# Tuning a minibinder against GrpE

The target is the nucleotide exchange factor GrpE from Thermoprotei, possibly just one domain of it. The site is a helical surface where lysines, arginines and acidic residues surround a few hydrophobic side chains.

Target sequence: MRKPLTVDELEERKRELEKIIKQLKAEDQKIREKYEKAKKLEDELYNKLMSTRDDIERARLELKYMKAKEYHSKFAQKLEEVEKKLRGAIAEYEEVSRMIEYLKPKGRFVEESNS

Starting 80-residue minibinder: SLAEEDLSPEELEEAIKQLKEEIKELKKKRKEGKKELKKNKKKLGPEQIEVLKQQIEVDDIAFMILIDVLKLLMKKRKRS

Folding the sequences together gives this model.
């Protein structure tokens, strides 16, 4: 980060981050719902598999269970990715907020090795 | 899994037949759920709308699972 940022530029970035965080929280909730549904389907299929005695039905249930596990894992990975982005955005938002508080009374540029 | 590897050709055909029927019924259920959501979007409260959306999402995931299983079984049939 080489450029001196004004308080106005930091305030603009803060507002951008608020929008980004809101979008990521909404995405996180949507993916979390899919994750929970895939997990529920996996658990239901596991229970059916454990109680099934018919060979043809068992073969079908094993394949369904395998695919349900794959979808559950896929949504878990997507959830992790969104939560990583959300944590990063929140961390930047907090950093920008601290910089604004530090600079407001004095009009200082952002503090890193260029002051 | 290894379960499909143990099926006789006759058992494999029956499994495919049963799976195709499941897919047909789930496809019908999905269409009815989406139609109901669209028809009632303005009449229903937020909680009722959410229940319908949740059921549609569960059915969407289940449909993807059934299609993937059908592809595996049909691939197995070609190898037999």
């Amino acid at each position: 980060m080489r450029k001196p940022l004004t308080v106005d530029e930091l305030e603009e970035r803060k507002r951008e981050l608020e929008k980004i965080i809101k979008q990521l929280k909404a995405e996180d909730q949507k993916i979390r719902e899919k994750y929970e549904k895939a997990k529920k389907l996996e658990d239901e299929l596991y229970n059916k598999l454990m109680s099934t005695r018919d060979d043809i039905e068992r073969a079908r249930l094993e394949l369904k269970y395998m695919k349900a596990k794959e979808y559950h894992s896929k949504f878990a990975q997507k959830l992790e990715e969104v939560e990583k982005k959300l944590r990063g955005a929140i961390a930047e938002y907090e950093e920008v907020s601290r910089m604004i508080e530090y600079l407001k009374p004095k009009g200082r540029f952002v503090e890193e090795s260029n002051s | 899994s290894l379960a499909e590897e143990d099926l006789s050709p006759e058992e494999l055909e029956e499994a495919i037949k049963q799976l195709k029927e499941e897919i047909k019924e789930l496809k019908k259920k999905r269409k009815e759920g989406k139609k109901e959501l669209k028809k009632n979007k303005k009449k229903l409260g937020p909680e009722q709308i959410e229940v319908l959306k949740q059921q549609i999402e569960v059915d969407d995931i289940a449909f993807m699972i059934l299609i993937d299983v059908l592809k595996l079984l049909m691939k197995k049939r070609k190898r037999s």

The binder meets this surface with an N-terminal loop and two helices. All structures, and all verdicts on whether binding rises, falls or holds, are computed rather than measured. Each variant is built on the running best and compared with it.

## I65L

The predicted effect of I65L on binding is strongly unfavorable. In binder helix 2, I65 nestles among target K64, K67, A68 and Y71, and with leucine the binder cannot be placed reliably. Both residues are hydrophobic and equal in size, so shape probably matters here.

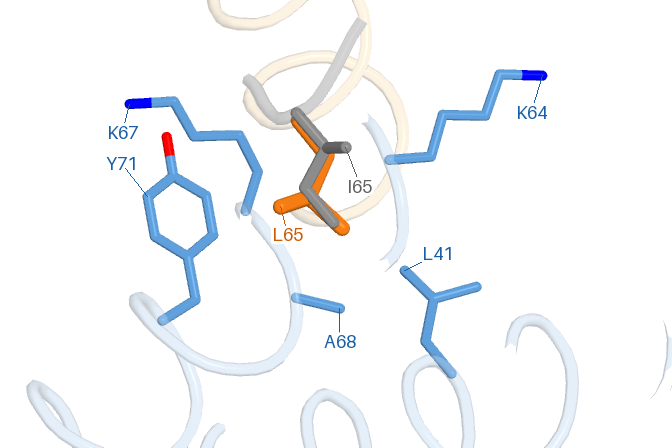
I65L, with the old side chain gray, the new one orange, and target L41, K64, K67, A68 and Y71 blue. The close-ups each come from a single predicted structure, whose polar contacts are dashed; a bond that most other predictions lack is treated as absent in the text.

## A15W+E50H+L72D+L73N

This set is predicted to reduce affinity sharply, leaving no dependable binding mode. Originally, binder A15, L72 and L73 rest against target R60, K67 and L63, respectively, while binder E50 lies near the similarly charged target E33. Making two leucines polar could outweigh any relief of repulsion, as could crowding by tryptophan, but no single substitution can be blamed.

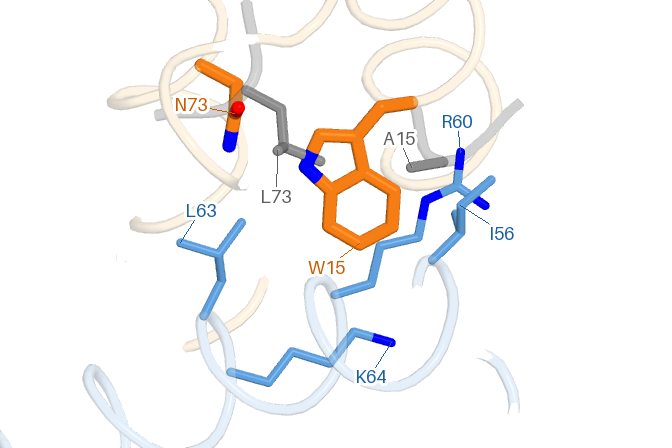
A15W and L73N beside target I56, R60, L63 and K64.

## E4Q

E4Q is likely an improvement, and it becomes the running best. This loop position touches target L63 either way, but neighboring binder A3 trades packing against target E62 for a backbone hydrogen bond to it. Removing a negative charge may help the loop settle near that glutamate.

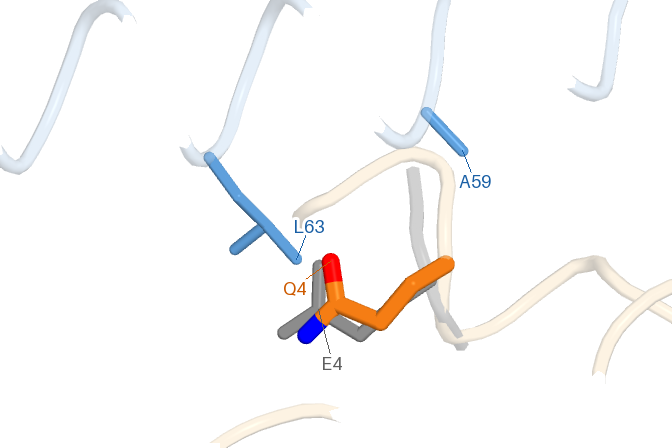
E4Q beside target A59 and L63.

## V69Q

The modelled effect of V69Q is very unfavorable, with no convincing complex. In helix 2, V69 leans on target L63 and K64. A longer, polar glutamine presumably suits neither the leucine nor the lysine's hydrocarbon stem.

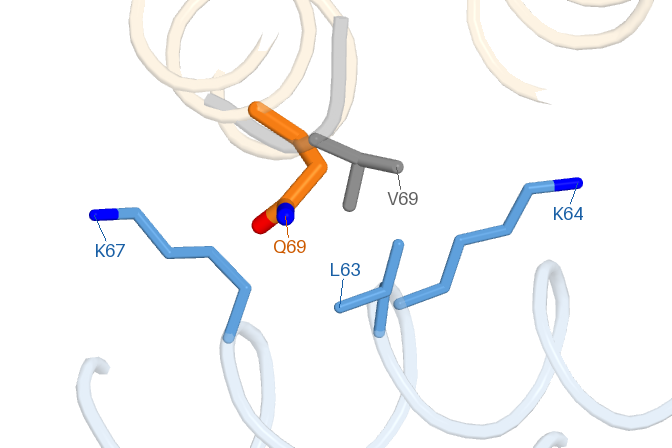
V69Q beside target L63, K64 and K67.

## I65G

I65G, compared with the running best, is predicted to weaken binding greatly. Glycine removes the side chain that sits among target K64, K67, A68 and Y71, and the binder's placement becomes uncertain. Its flexibility may also destabilize the helix.

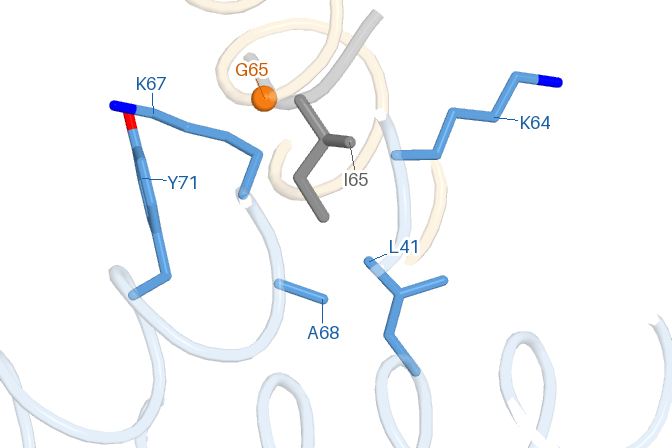
I65G beside target L41, K64, K67, A68 and Y71.

## L19D

L19D is likely a gain and is carried forward. In helix 1, L19 only grazes target R60 and K64, whereas aspartate forms a salt bridge with R60. Binder Q18 loses its hydrogen bond to that arginine, but the charge pair appears to be worth the trade.

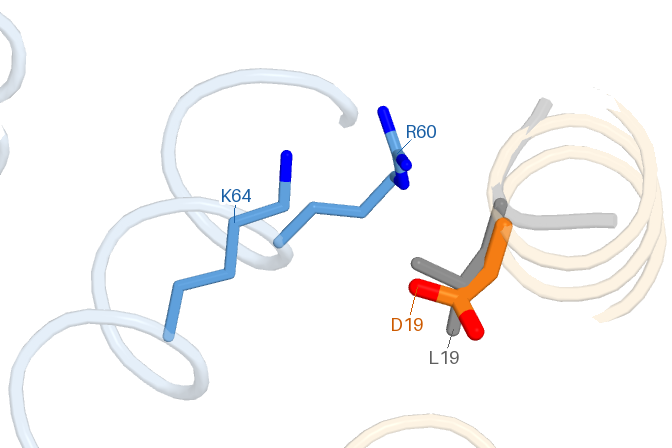
L19D beside target R60 and K64.

## L66R

The computed effect of L66R is strongly unfavorable. Binder L66 lies against target K64, and arginine keeps that contact while bringing two positive charges together, a plausible cause. Binder Q18 regains its hydrogen bond to target R60, but binder V58 and I61 lose contact with target L41 and K37, respectively.

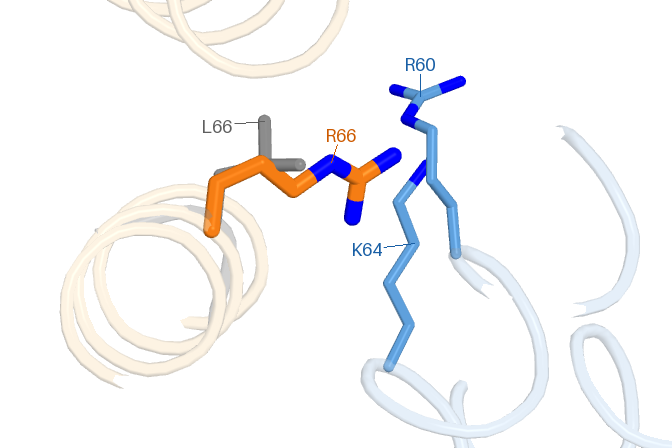
L66R beside target R60 and K64.

## Q54E+V58Y

This pair is predicted to enhance affinity, and both substitutions are kept. Binder Q54 hardly reaches target K37, while E54 presses against it and forms a salt bridge. Binder V58 touches target K37 and L41; the larger Y58 spans K40, L41 and E44, hydrogen bonding to the last. Binder I61 also picks up target K34, and binder A62 picks up target L41. Charge pairing, wider coverage or both could be responsible.

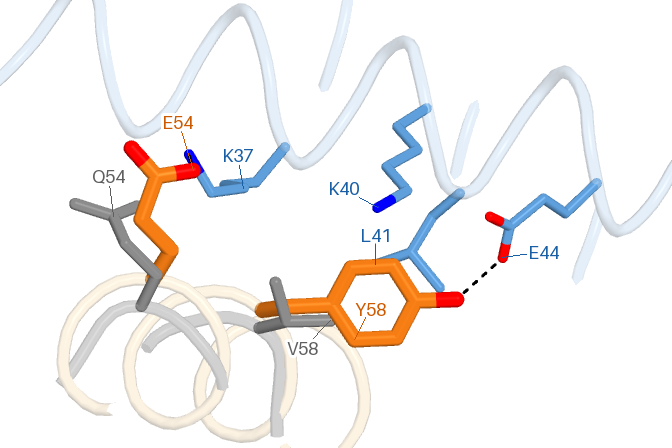
Q54E and V58Y beside target K37, K40, L41 and E44.

## A3L+Q4M+I61V+A62F

This variant is likely an improvement and becomes the running best. In the loop, L3 adds packing against target R58 and E62 while retaining A59 and the backbone hydrogen bond. Binder M4 keeps target L63 but gives up A59.

In helix 2, V61 exchanges target K34 for A38 while holding K37 and L41, and F62 offers target L41 a larger hydrophobic surface. Elsewhere, binder Q18 hydrogen bonds to target R60, binder E57 pairs with target K34, and binder M64 reaches target F75. The credit belongs to the set as a whole.

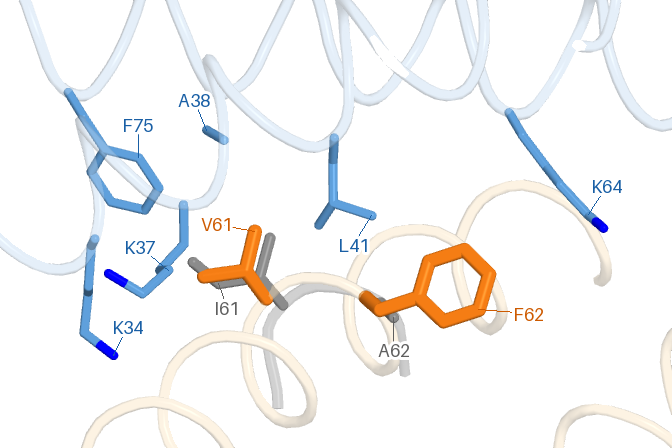
I61V and A62F beside target K34, K37, A38, L41, K64 and F75.

## M4Y+E11L

The predicted effect of M4Y+E11L is about neutral, so neither is kept. Tyrosine touches target L63 as methionine does, and L11 keeps target I56 while removing a negative charge near target D55. Binder L2 gains target E62 and binder L7 loses target I56, so small changes may cancel.

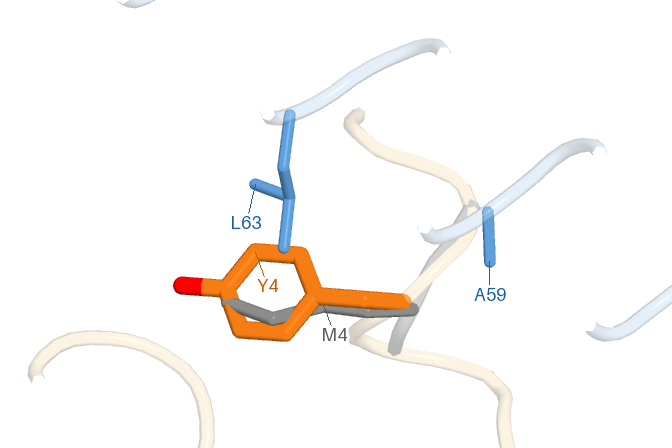
M4Y beside target A59 and L63.

## E22D+V69I

Compared with the running best, this pair is expected to reduce affinity severely. Binder E22 forms salt bridges with both target R60 and K64, but the shorter aspartate reaches only K64. Binder I69 adds target K67 to valine's contacts, yet the loop loses its packing with target I56 and R58 and its hydrogen bond to E62. Either conservative substitution might be shifting how the binder sits.

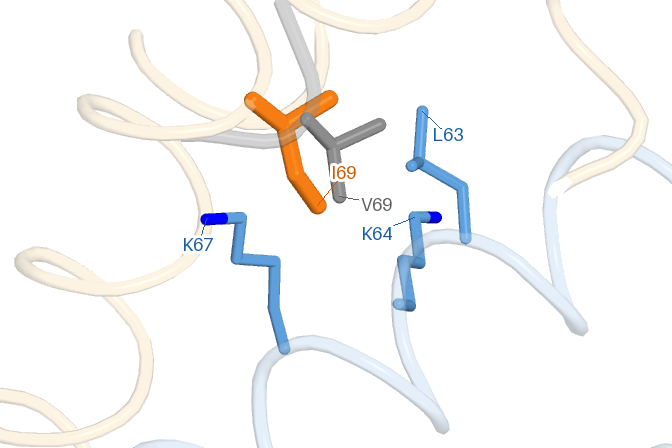
V69I beside target L63, K64 and K67.

## D19L+Y58V

This double reversion is likely a major setback. It removes the salt bridge from binder position 19 to target R60, along with the tyrosine's contacts to target K40 and E44. Binder L3 also loses much of its grip. New contacts from binder L2 and E54 apparently do not compensate, which supports D19 and Y58 as a pair.

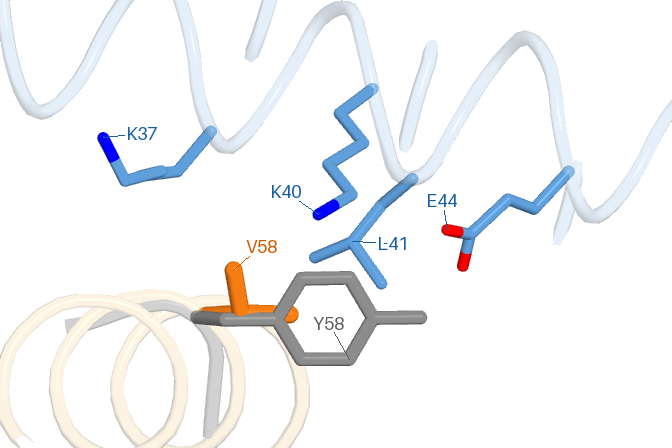
Y58V beside target K37, K40, L41 and E44.

## Q18L+F62I

The modelled effect of Q18L+F62I is unfavorable. Binder L18 still touches target R60 but cannot hydrogen bond through its side chain, and binder D19 loses its salt bridge there too. Binder I62 retains target L41, while binder E57 and Y58 lose packing with target E33 and E44, respectively. A weaker polar network around the arginine is one explanation, though losing the aromatic ring may contribute.

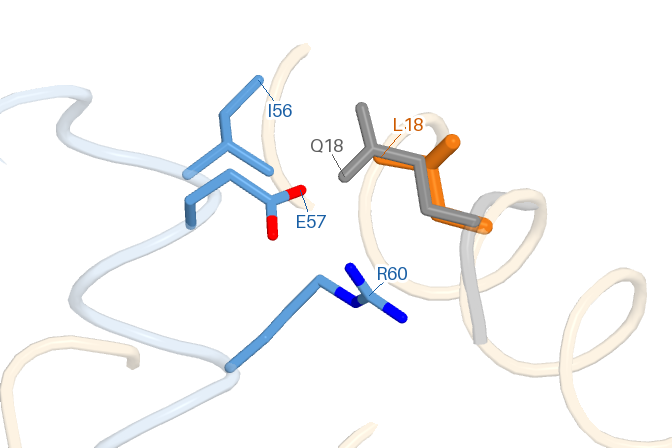
Q18L beside target I56, E57 and R60.

## E57I

E57I is predicted to leave affinity about unchanged and is not adopted. Binder E57 pairs with target K34 but also sits close to the acidic E33. Isoleucine lies against target E33, K34 and K37 with neither attraction nor repulsion between charges, perhaps an even exchange.

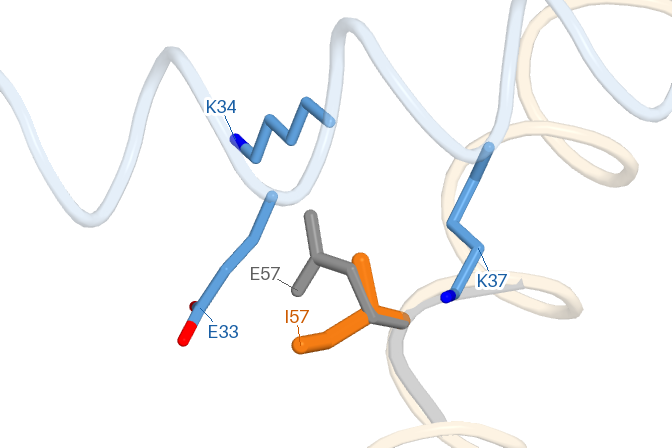
E57I beside target E33, K34 and K37.

## V69Y

V69Y is likely a large setback. Valine's contacts with target L63 and K64 give way to a complex that cannot be modelled with confidence. Together with the glutamine and isoleucine variants, this suggests little room for anything larger than valine.

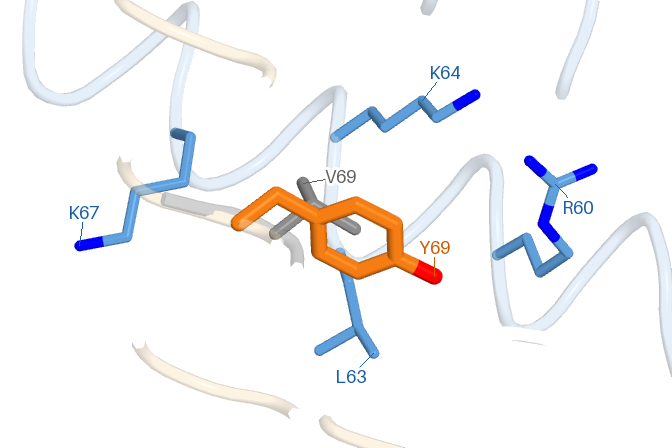
V69Y beside target R60, L63, K64 and K67.

## L2F+E14R

The computed effect of L2F+E14R is essentially nil, and the running best stands. Binder position 2 still touches target M66, and position 14 still touches target I56. Binder D19 loses its salt bridge to target R60, and the contacts do not explain why that is tolerated.

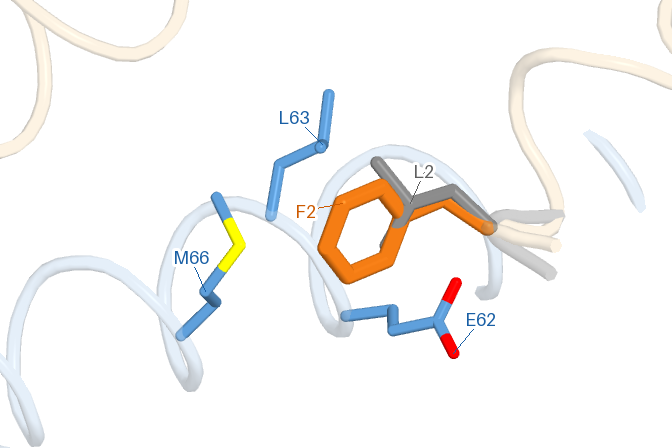
L2F beside target E62, L63 and M66.

## The overall best design

The best design carries A3L+E4M+L19D+Q54E+V58Y+I61V+A62F, with position 4 passing through glutamine on the way. It is predicted to bind far better than the start, and its interface is modelled with confidence.

Final sequence: SLLMEDLSPEELEEAIKQDKEEIKELKKKRKEGKKELKKNKKKLGPEQIEVLKEQIEYDDVFFMILIDVLKLLMKKRKRS

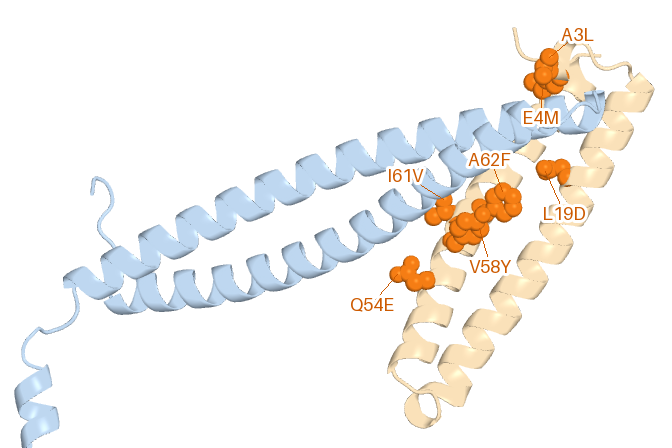
The final complex, with the target pale blue, the binder pale orange, and side chains that differ from the start as orange spheres.

## What this target wants from a binder

The predictions favor a closely fitted hydrophobic center on helix 2: isoleucine at 65 against target L41, K64, K67, A68 and Y71, valine at 69 against target L63 and K64, and leucine at 66. Around it, they favor polar partners for the target's basic residues, with binder Q18, D19 and E22 around target R60 and binder E54 at target K37. Binder Y58, V61 and F62 near target L41, and L3 and M4 in the loop, are also favored, although only as parts of combined changes.

Binder positions 2, 4, 11, 14 and 57 look more forgiving. The predictions argue against reshaping or removing the side chain at binder position 65, enlarging 69, or placing a positive charge at 66 beside target K64. On the less direct evidence of combined substitutions, they also favor keeping binder L72 and L73 hydrophobic and leaving the polar network around target R60 intact.